# A Nanobody on an Acidic Patch of 4-Hydroxybenzoyl-CoA Thioesterase

The surface covered here is a patch of helix and neighboring strand on a bacterial 4-hydroxybenzoyl-CoA thioesterase, an enzyme that splits a thioester to release coenzyme A. The patch is rich in acidic side chains, with a small greasy area of alanine and valine beside them and a few arginines close by. The binder is a nanobody, a single antibody domain that grips mainly through its three CDR loops. Structures and outcomes alike are computed: a structure prediction model's interface score, not a laboratory assay, decides how each variant is labeled.

Target sequence: MTRPAYVHRHRVPFEETNLTGNVYFAHYVRWQGHCRESFLAEHAPQTVAALDDGLALVTVACGMEYLRECRALDDIDIHMSLRHVAGSRVTMDFAYWRAAPGPRELVARGHQTIACMRRDGDRMEPEPVPLELRAALEPYQPVAAVR

Starting nanobody sequence: EVQLVESGGGLVQPGGSLRLSCAASGRTDSIYYMAWFRQAPGQEREFVAGIRWDRGITLYADSVRGRFTNSRDNSKNTLYLQMNSLRAEDTAVYYCAANTSSRGYRYSRPEYQDYWGQGTLVTVSS

Structure prediction before any mutation:
């Protein structure tokens, strides 16, 4: 059974590799950001519009586990799944699959927690996850073993 | 320093359509956000739709999303509100508003608006 996920494809450009030819570790975190942004643009456009009305999606934590190296021109399918929503916070899990070249292979795992905040004048306060964003993420939550 | 003039209001049957215009003049290069608000009798002004002037991304109130479309004409400094599938509860005076702050104030809130138009009446009645 495939875990439900939003899939973002990234082809590794030359500039993302280091002296040894593999992807510098920090780029995997940037790819989480790209995946999140693509998801928002496609599935939560009113949430994106709200960024101009004081909404902030603040990254409060992120992490990576590196399993295999990636190289220039690798095609990486980045699977973003919802771990949970708790009040103003969203935690997403990431699985990084090298789809090409060679056999499909898991190369990294990651996670990211964001907090929904709202600016109102000089104040910045936590705000519940926007209903649009919550609804957009719901299909990507893994089904629990017991319902 | 900024003048806003609404037009296009009128009487329309339920299910009908209207297109409102808001022409901006004066120091229009100072506008960061423009928005539509509406006010029904006995009610406070209610946010309808707003747009960041340089990007064209619109935020809509839930009550109008899918029925109303915000758009702009950069060459004429004009904001349009296409209102489709009108309902009796859409009856209100519609106001154009502008915010000239670059600091990301809440343009969906009336108290953050720097300039207001005179309003144009939309009546939805059979």
């Amino acid at each position: 059974m495939t875990r439900p996920a939003y899939v973002h494809r990234h082809r590794v450009p030359f500039e993302e590799t280091n002296l040894t030819g593999n992807v510098y570790f920090a780029h995997y975190v940037r790819w989480q950001g790209h995946c999140r942004e693509s998801f928002l643009a496609e599935h939560a456009p009113q949430t994106v519009a709200a960024l101009d009305d004081g909404l902030a999606l603040v990254t409060v934590a992120c992490g990576m586990e590196y399993l295999r190296e990636c190289r220039a021109l690798d095609d990486i399918d980045i699977h973003m799944s919802l771990r949970h929503v708790a009040g103003s916070r969203v935690t997403m899990d990431f699985a990084y699959w090298r789809a090409a070249p060679g056999p499909r292979e898991l190369v990294a795992r990651g996670h990211q927690t964001i907090a929904c905040m709202r600016r109102d004048g000089d104040r910045m306060e936590p705000e519940p996850v926007p209903l649009e964003l919550r609804a957009a993420l719901e299909p990507y939550q893994p089904v629990a073993a017991v319902r | 320093e900024v003048q806003l003039v609404e037009s296009g209001g009128g009487l329309v049957q339920p299910g009908g359509s209207l297109r409102l215009s808001c022409a901006a003049s004066g120091r229009t290069d100072s506008i960061y956000y423009m928005a539509w608000f509406r006010q029904a009798p006995g009610q406070e002004r209610e946010f309808v739709a707003g747009i960041r002037w340089d990007r064209g991304i619109t935020l809509y109130a839930d009550s109008v999303r899918g029925r109303f479309t915000n758009s702009r004409d950069n060459s004429k400094n004009t904001l349009y509100l296409q209102m489709n599938s009108l309902r009796a509860e859409d009856t209100a005076v519609y106001y154009c508003a502008a915010n000239t702050s670059s600091r990301g104030y809440r343009y969906s809130r009336p108290e953050y608006q720097d300039y207001w138009g005179q309003g144009t009446l939309v009546t939805v009645s059979s």

Both chains are numbered sequentially from the first residue shown. On the target, the helices supply Q46, V48, A49, A50, D52, D53 and E132, the strands supply R118 and D120, and G121 lies in a loop. In the starting model, the binder's CDR2 covers the alanines and reaches D52, while its CDR3 lies along D53 and D120. This design is the first parent; a variant replaces it only when predicted to bind better.

## 1. R52A

The mutation R52A acts in CDR2, where the parent's R52 forms a salt bridge with the target's D52. Alanine keeps only a stub of that side chain. For the binder carrying R52A, predicted association with the target is strongly disfavored relative to the parent, which stays in place. The model settles on no reliable pose, so no new contacts can be read. The likely reason is the lost positive charge opposite D52.

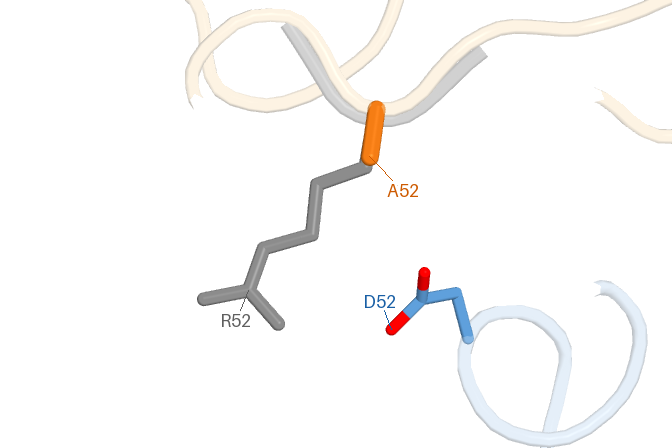
Close-up of R52A laid onto the parent's pose, with the old side chain in gray, the new one in orange and the target's D52 in blue. The close-ups each come from a single predicted structure, whose polar contacts are dashed; the description keeps to bonds found in a majority of the models.

## 2. R106E

In CDR3, R106 is the parent's busiest residue. Its side chain hydrogen-bonds to the backbone of D53, forms a salt bridge with that residue's acid, and packs against D53, R118 and D120, despite the like charge of R118. R106E reverses its charge. The predicted effect on binding is unfavorable, and large; the parent is kept. The interface is not confidently placed. A plausible cause is repulsion between the new glutamate and the target's D53 and D120.

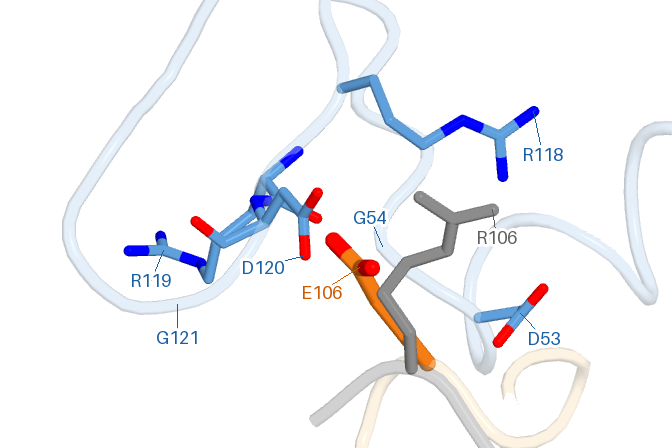
Close-up of R106E laid onto the parent's pose, with the target's D53, G54, R118, R119, D120 and G121.

## 3. Y33K/R52F/Y107F

Three mutations arrive together. In the parent, Y33 in CDR1 only grazes D52, R52 holds its salt bridge with D52, and Y107 in CDR3 packs on D52 and D53 while its backbone hydrogen-bonds to D53. The variant places lysine at 33 and phenylalanine at both 52 and 107. Modeled together, these changes appear to impair binding severely, and the parent remains. No dependable contacts emerge. Losing the charge at R52 may contribute, but the trio cannot be separated here.

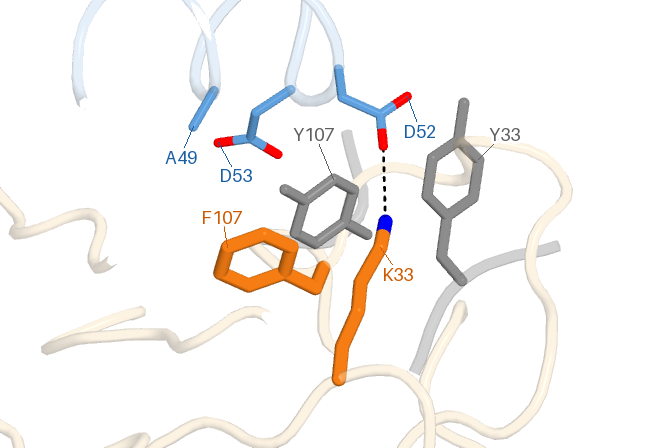
Close-up of Y107F and Y33K from the triple variant, with the target's A49, D52 and D53.

## 4. S108Y

S108, also in CDR3, hydrogen-bonds to the target's D53 through both its backbone and its small side chain. S108Y puts a large aromatic ring in its place. The variant is predicted to associate far less favorably than the parent, which is retained. The model offers no trustworthy pose. Tyrosine also carries a hydroxyl, so sheer size is the likelier problem.

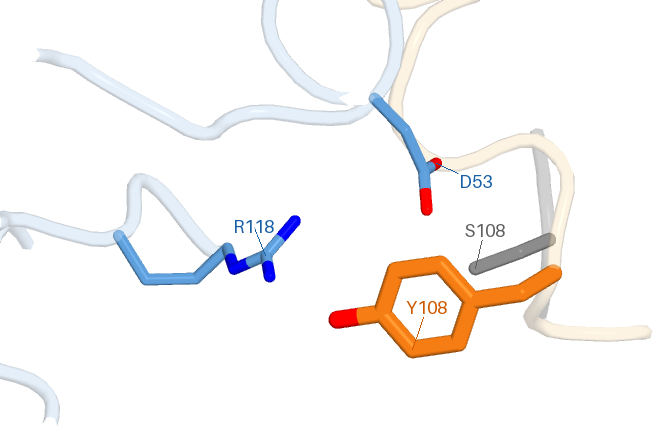
Close-up of S108Y laid onto the parent's pose, with the target's D53 and R118.

## 5. S108K

The same serine, with the same pair of hydrogen bonds to D53, now becomes lysine. On charge alone, S108K might look attractive beside an aspartate. Its predicted effect on binding is nonetheless unfavorable by a wide margin, and the parent stands. Again the complex has no confident arrangement. The long side chain may simply not fit where serine sits, whatever its charge offers.

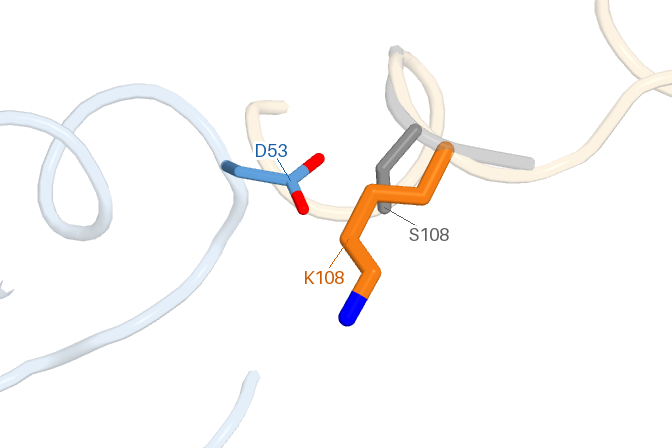
Close-up of S108K laid onto the parent's pose, with the target's D53.

## 6. L59F

L59 in CDR2 packs on the target's A49, A50 and D53, making it part of the binder's greasy contact with the helix. L59F keeps the hydrophobic character but swaps a branched chain for a wider, flat ring. What is modeled here appears to impair binding greatly, so the parent is unchanged. The new ring's contacts are not reliably resolved. Its extra bulk is a reasonable suspect.

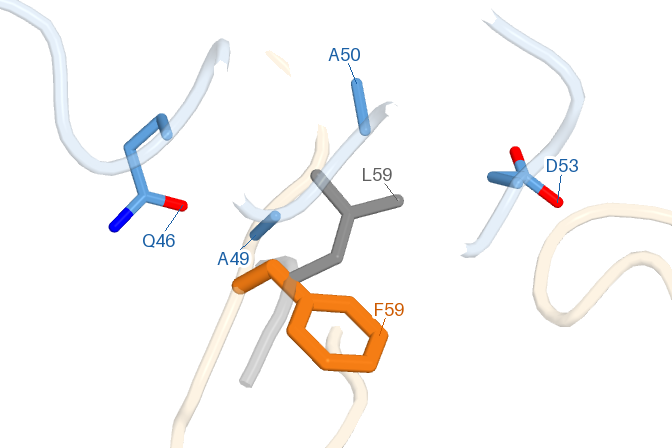
Close-up of L59F, with the target's Q46, A49, A50 and D53.

## 7. R106Q

R106 returns, still joined to D53 by a salt bridge and a hydrogen bond to the backbone, and still packed on D53, R118 and D120. R106Q removes the charge without reversing it, and glutamine can still hydrogen-bond. The variant is strongly disfavored relative to the parent in the prediction, and is set aside. No firm pose is found. Taken with R106E, this suggests that the positive charge itself matters, beyond the avoidance of a negative one.

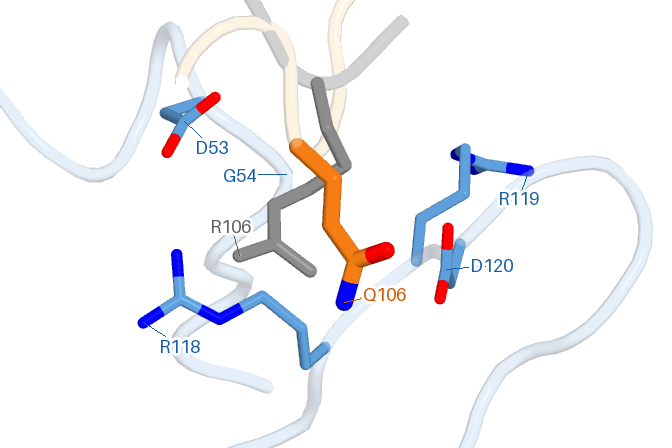
Close-up of R106Q laid onto the parent's pose, with the target's D53, G54, R118, R119 and D120.

## 8. T58M

T58 in CDR2 touches the target through its backbone, which hydrogen-bonds to Q46. T58M therefore changes a side chain that makes no listed contact of its own, replacing a small polar group with a longer, greasy one. The predicted effect on binding is unfavorable, plainly though not drastically, and the parent carries on. The pose is too uncertain to interpret, and the parent's contacts do not explain the loss.

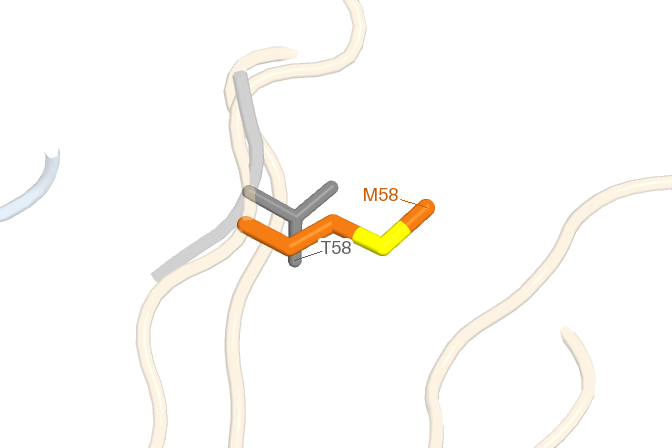
Close-up of T58M, with no target residue close enough to be drawn.

## 9. S108N/R109S/P110Q

This variant rewrites three neighbors in CDR3. S108 makes its two hydrogen bonds to D53, R109 forms a salt bridge with D120, and P110 has no steady contact with the target. Together, S108N, R109S and P110Q appear to impair predicted binding severely, leaving the parent as it was. No contacts can be assigned with confidence. Loss of the charge pairing with D120 may play a part, but the blame cannot be divided.

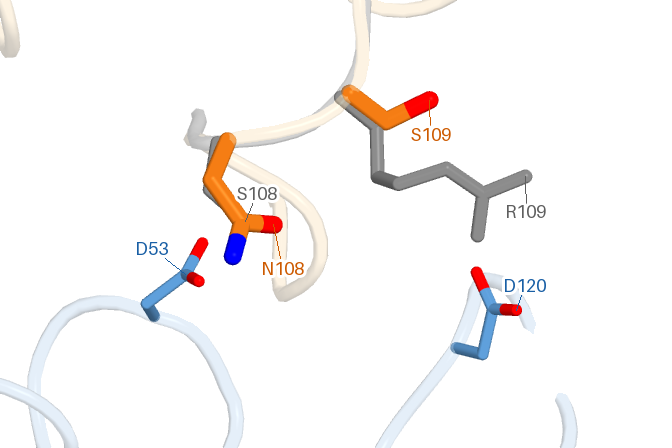
Close-up of S108N and R109S laid onto the parent's pose, with the target's D53 and D120.

## 10. Y33K

Y33K now stands alone. The parent's Y33 makes only slight contact with D52, so little is given up when lysine replaces it. For the binder carrying Y33K, association is predicted to be plainly favored over the parent, and the variant becomes the new parent. K33's side chain now hydrogen-bonds to the backbone of D52. A positive side chain probably suits this acidic corner better than a tyrosine that hardly engages it.

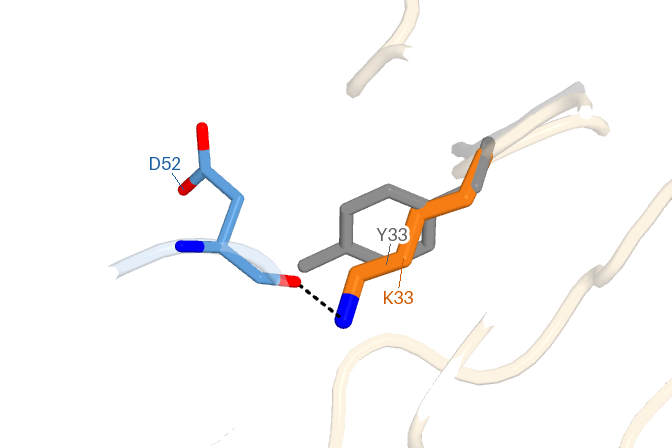
Close-up of Y33K, with the target's D52.

## 11. Y107W

With K33 in place, attention returns to Y107, which packs on D52 and D53 and hydrogen-bonds to D53 through its backbone. Y107W substitutes a larger aromatic side chain. Its predicted effect is unfavorable, to a plain degree, and the K33 parent is kept. W107 retains the backbone hydrogen bond and the packing on D53 but loses D52. Elsewhere K33 gains a salt bridge with D52, while R52 loses its packing there and R65 its salt bridge with E132. The larger ring may disturb its surroundings.

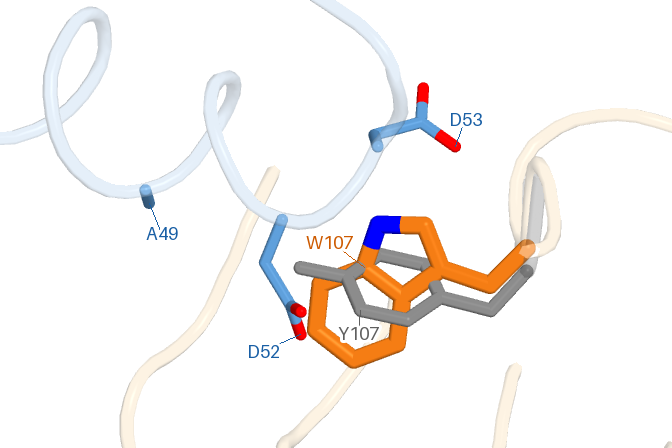
Close-up of Y107W, with the target's A49, D52 and D53.

## 12. S108N

S108N is tested by itself at the serine that hydrogen-bonds twice to D53. Asparagine is polar, uncharged and only moderately larger. The modeled variant nevertheless appears to weaken binding greatly, and the parent holds. No confident pose accompanies it. Since asparagine can also hydrogen-bond, the likelier obstacle is its added size, in keeping with S108Y and S108K.

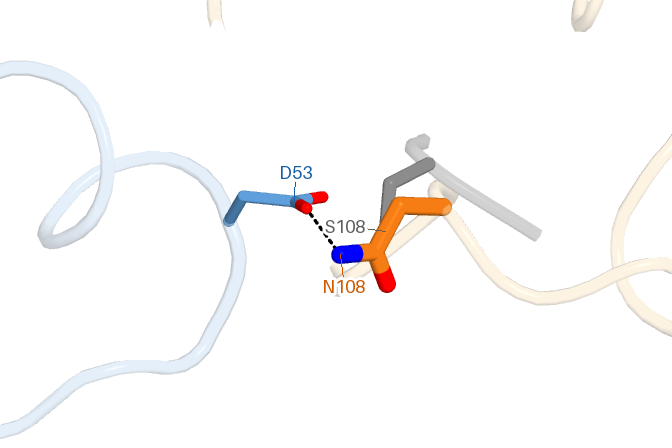
Close-up of S108N, with the target's D53.

## 13. K33S/R106D/S108A

Here K33 gives up its hydrogen bond to the backbone of D52, R106 its charge pairing and packing around D53, and S108 its side-chain hydrogen bond to D53. The replacements are serine, aspartate and alanine. The combination is predicted to be strongly disfavored relative to the parent, which remains. The model gives no settled interface. An acid at 106 facing D53 probably hurts, as R106E suggests, though the separate effects of K33S and S108A stay unknown.

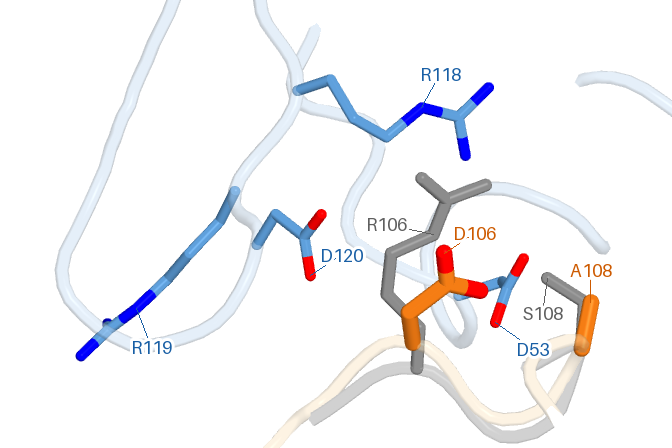
Close-up of R106D and S108A laid onto the parent's pose, with the target's D53, R118, R119 and D120.

## 14. L59K

L59 still packs on A49, A50 and D53. L59K exchanges this greasy side chain for a charged one beside an acid. The predicted effect on binding is unfavorable, a plain loss, and the parent is retained. K59 does form a salt bridge with D53 and packs on it, but it no longer covers the two alanines and sits near the like-charged R118. Y112 also gains packing on G121. The new salt bridge apparently does not repay the lost hydrophobic cover.

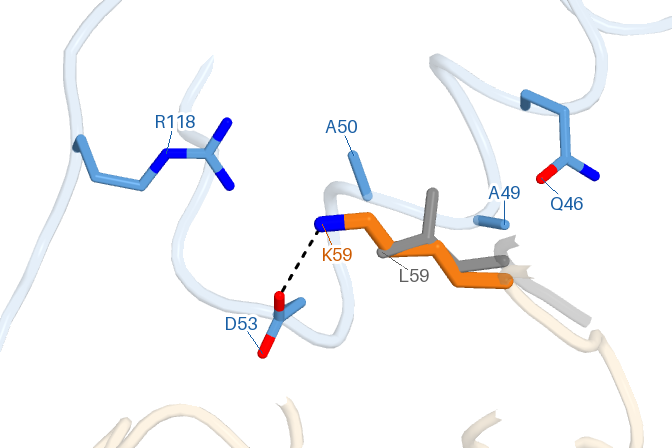
Close-up of L59K, with the target's Q46, A49, A50, D53 and R118.

## 15. Y107F

Y107F removes just the hydroxyl from a ring that packs on D52 and D53. As modeled, it appears to enhance binding plainly, and F107 joins K33 in the new parent. The listed contacts are unchanged: the same packing, and the same backbone hydrogen bond to D53. They do not explain the gain, though they suggest the hydroxyl is dispensable. Because Y33K and Y107F each do well alone, R52F becomes the leading suspect in the earlier triple variant.

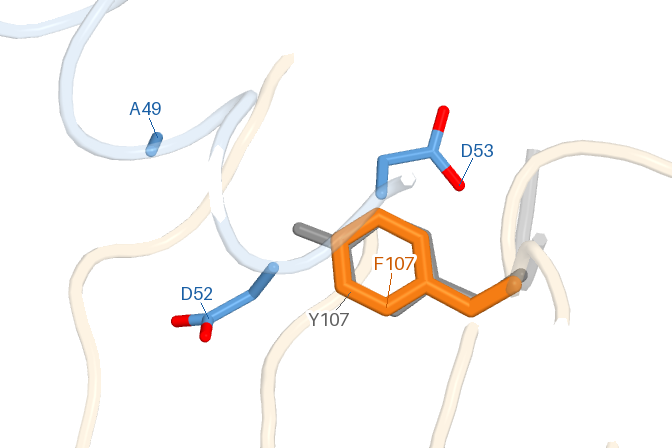
Close-up of Y107F, with the target's A49, D52 and D53.

## 16. D54S/Y105G/Q113N

Of these three positions, only Y105 in CDR3 has a steady contact in the parent, packing on G121. D54 in CDR2 and Q113 in CDR3 have none. The variant carrying D54S, Y105G and Q113N is predicted to associate plainly better than the parent, so all three mutations are carried forward. G105 now just brushes D52, while S54 and N113 still make no steady contact. The contacts do not account for the improvement, and no single mutation can claim it.

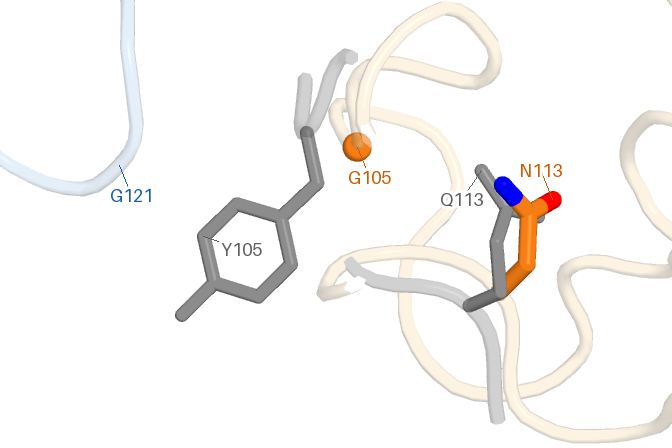
Close-up of Y105G and Q113N, with the target's G121.

## 17. Y112V

Y112, near the end of CDR3, has a side chain that hydrogen-bonds to D120 and to the backbone of G121, and it packs on G121. Y112V leaves a small hydrophobic side chain. The predicted effect on binding is unfavorable, by a plain margin, and the parent stays. V112 has no steady contact with the target. Valine's side chain cannot hydrogen-bond, which probably accounts for much of the loss.

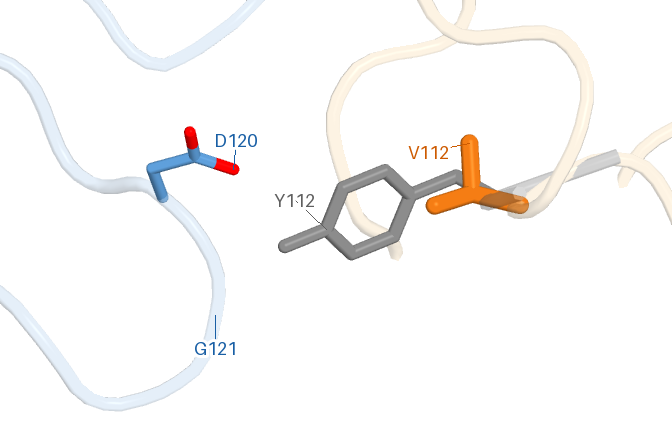
Close-up of Y112V, with the target's D120 and G121.

## 18. R52L/I57N/R106S

The last variant changes three contact residues. R52 packs on D52 and forms a salt bridge with it; I57 packs on V48 and A49; R106 contacts D53, R118 and D120, with salt bridges to both acids. R52L, I57N and R106S together appear to impair predicted binding severely, and the parent is kept. No reliable pose results. Removing two positive charges from an acidic surface is a likely cause, while the share due to I57N is unresolved.

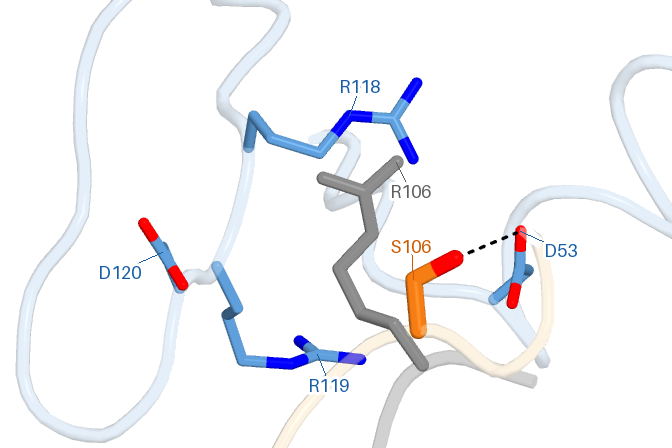
Close-up of R106S from the triple variant, with the target's D53, R118, R119 and D120.

## The final design

The overall best is the parent left standing: the starting nanobody with Y33K, D54S, Y105G, Y107F and Q113N. It is predicted to bind far better than the starting design, with a confidently modeled interface.

Final nanobody sequence: EVQLVESGGGLVQPGGSLRLSCAASGRTDSIYKMAWFRQAPGQEREFVAGIRWSRGITLYADSVRGRFTNSRDNSKNTLYLQMNSLRAEDTAVYYCAANTSSRGGRFSRPEYNDYWGQGTLVTVSS

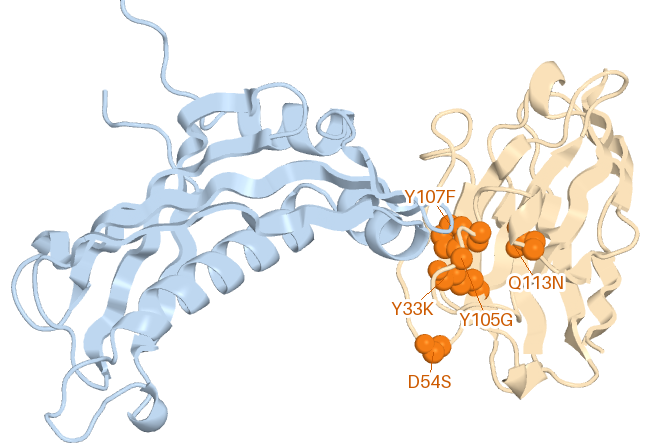
The whole final complex, with the target in pale blue, the binder in pale orange and the side chains that differ from the start as orange spheres.

## What this target wants from a binder

The predictions favor positive side chains facing the target's acids. Arginine at 106 serves D53 and D120, and both single replacements, neutral and negative, fare far worse. Arginine at 52 serves D52, and its loss to alanine is just as costly. Lysine at 33 adds a further hold on D52's backbone. R109 may matter through D120, but it changes only alongside other residues.

Charge is not welcome everywhere. Position 59 favors leucine over the alanines: phenylalanine and lysine both do worse, even though lysine finds a salt bridge. I57 appears to extend this greasy contact, but it is never tested alone. Position 108 favors serine; larger replacements fail whether aromatic, charged or polar, and alanine is seen only in combination. Position 107 favors a phenylalanine ring over tyrosine, and tyrosine over tryptophan. Position 112 favors tyrosine over valine, consistent with its hydrogen bonds at D120 and G121.

T58 is best left alone, though its contacts do not say why. The gain from D54S, Y105G and Q113N belongs to the group until each is tested separately. For a new binder, the predictions favor keeping the arginines opposite the acids, preserving a close greasy fit over the alanines, and avoiding bulk beside D53 at position 108.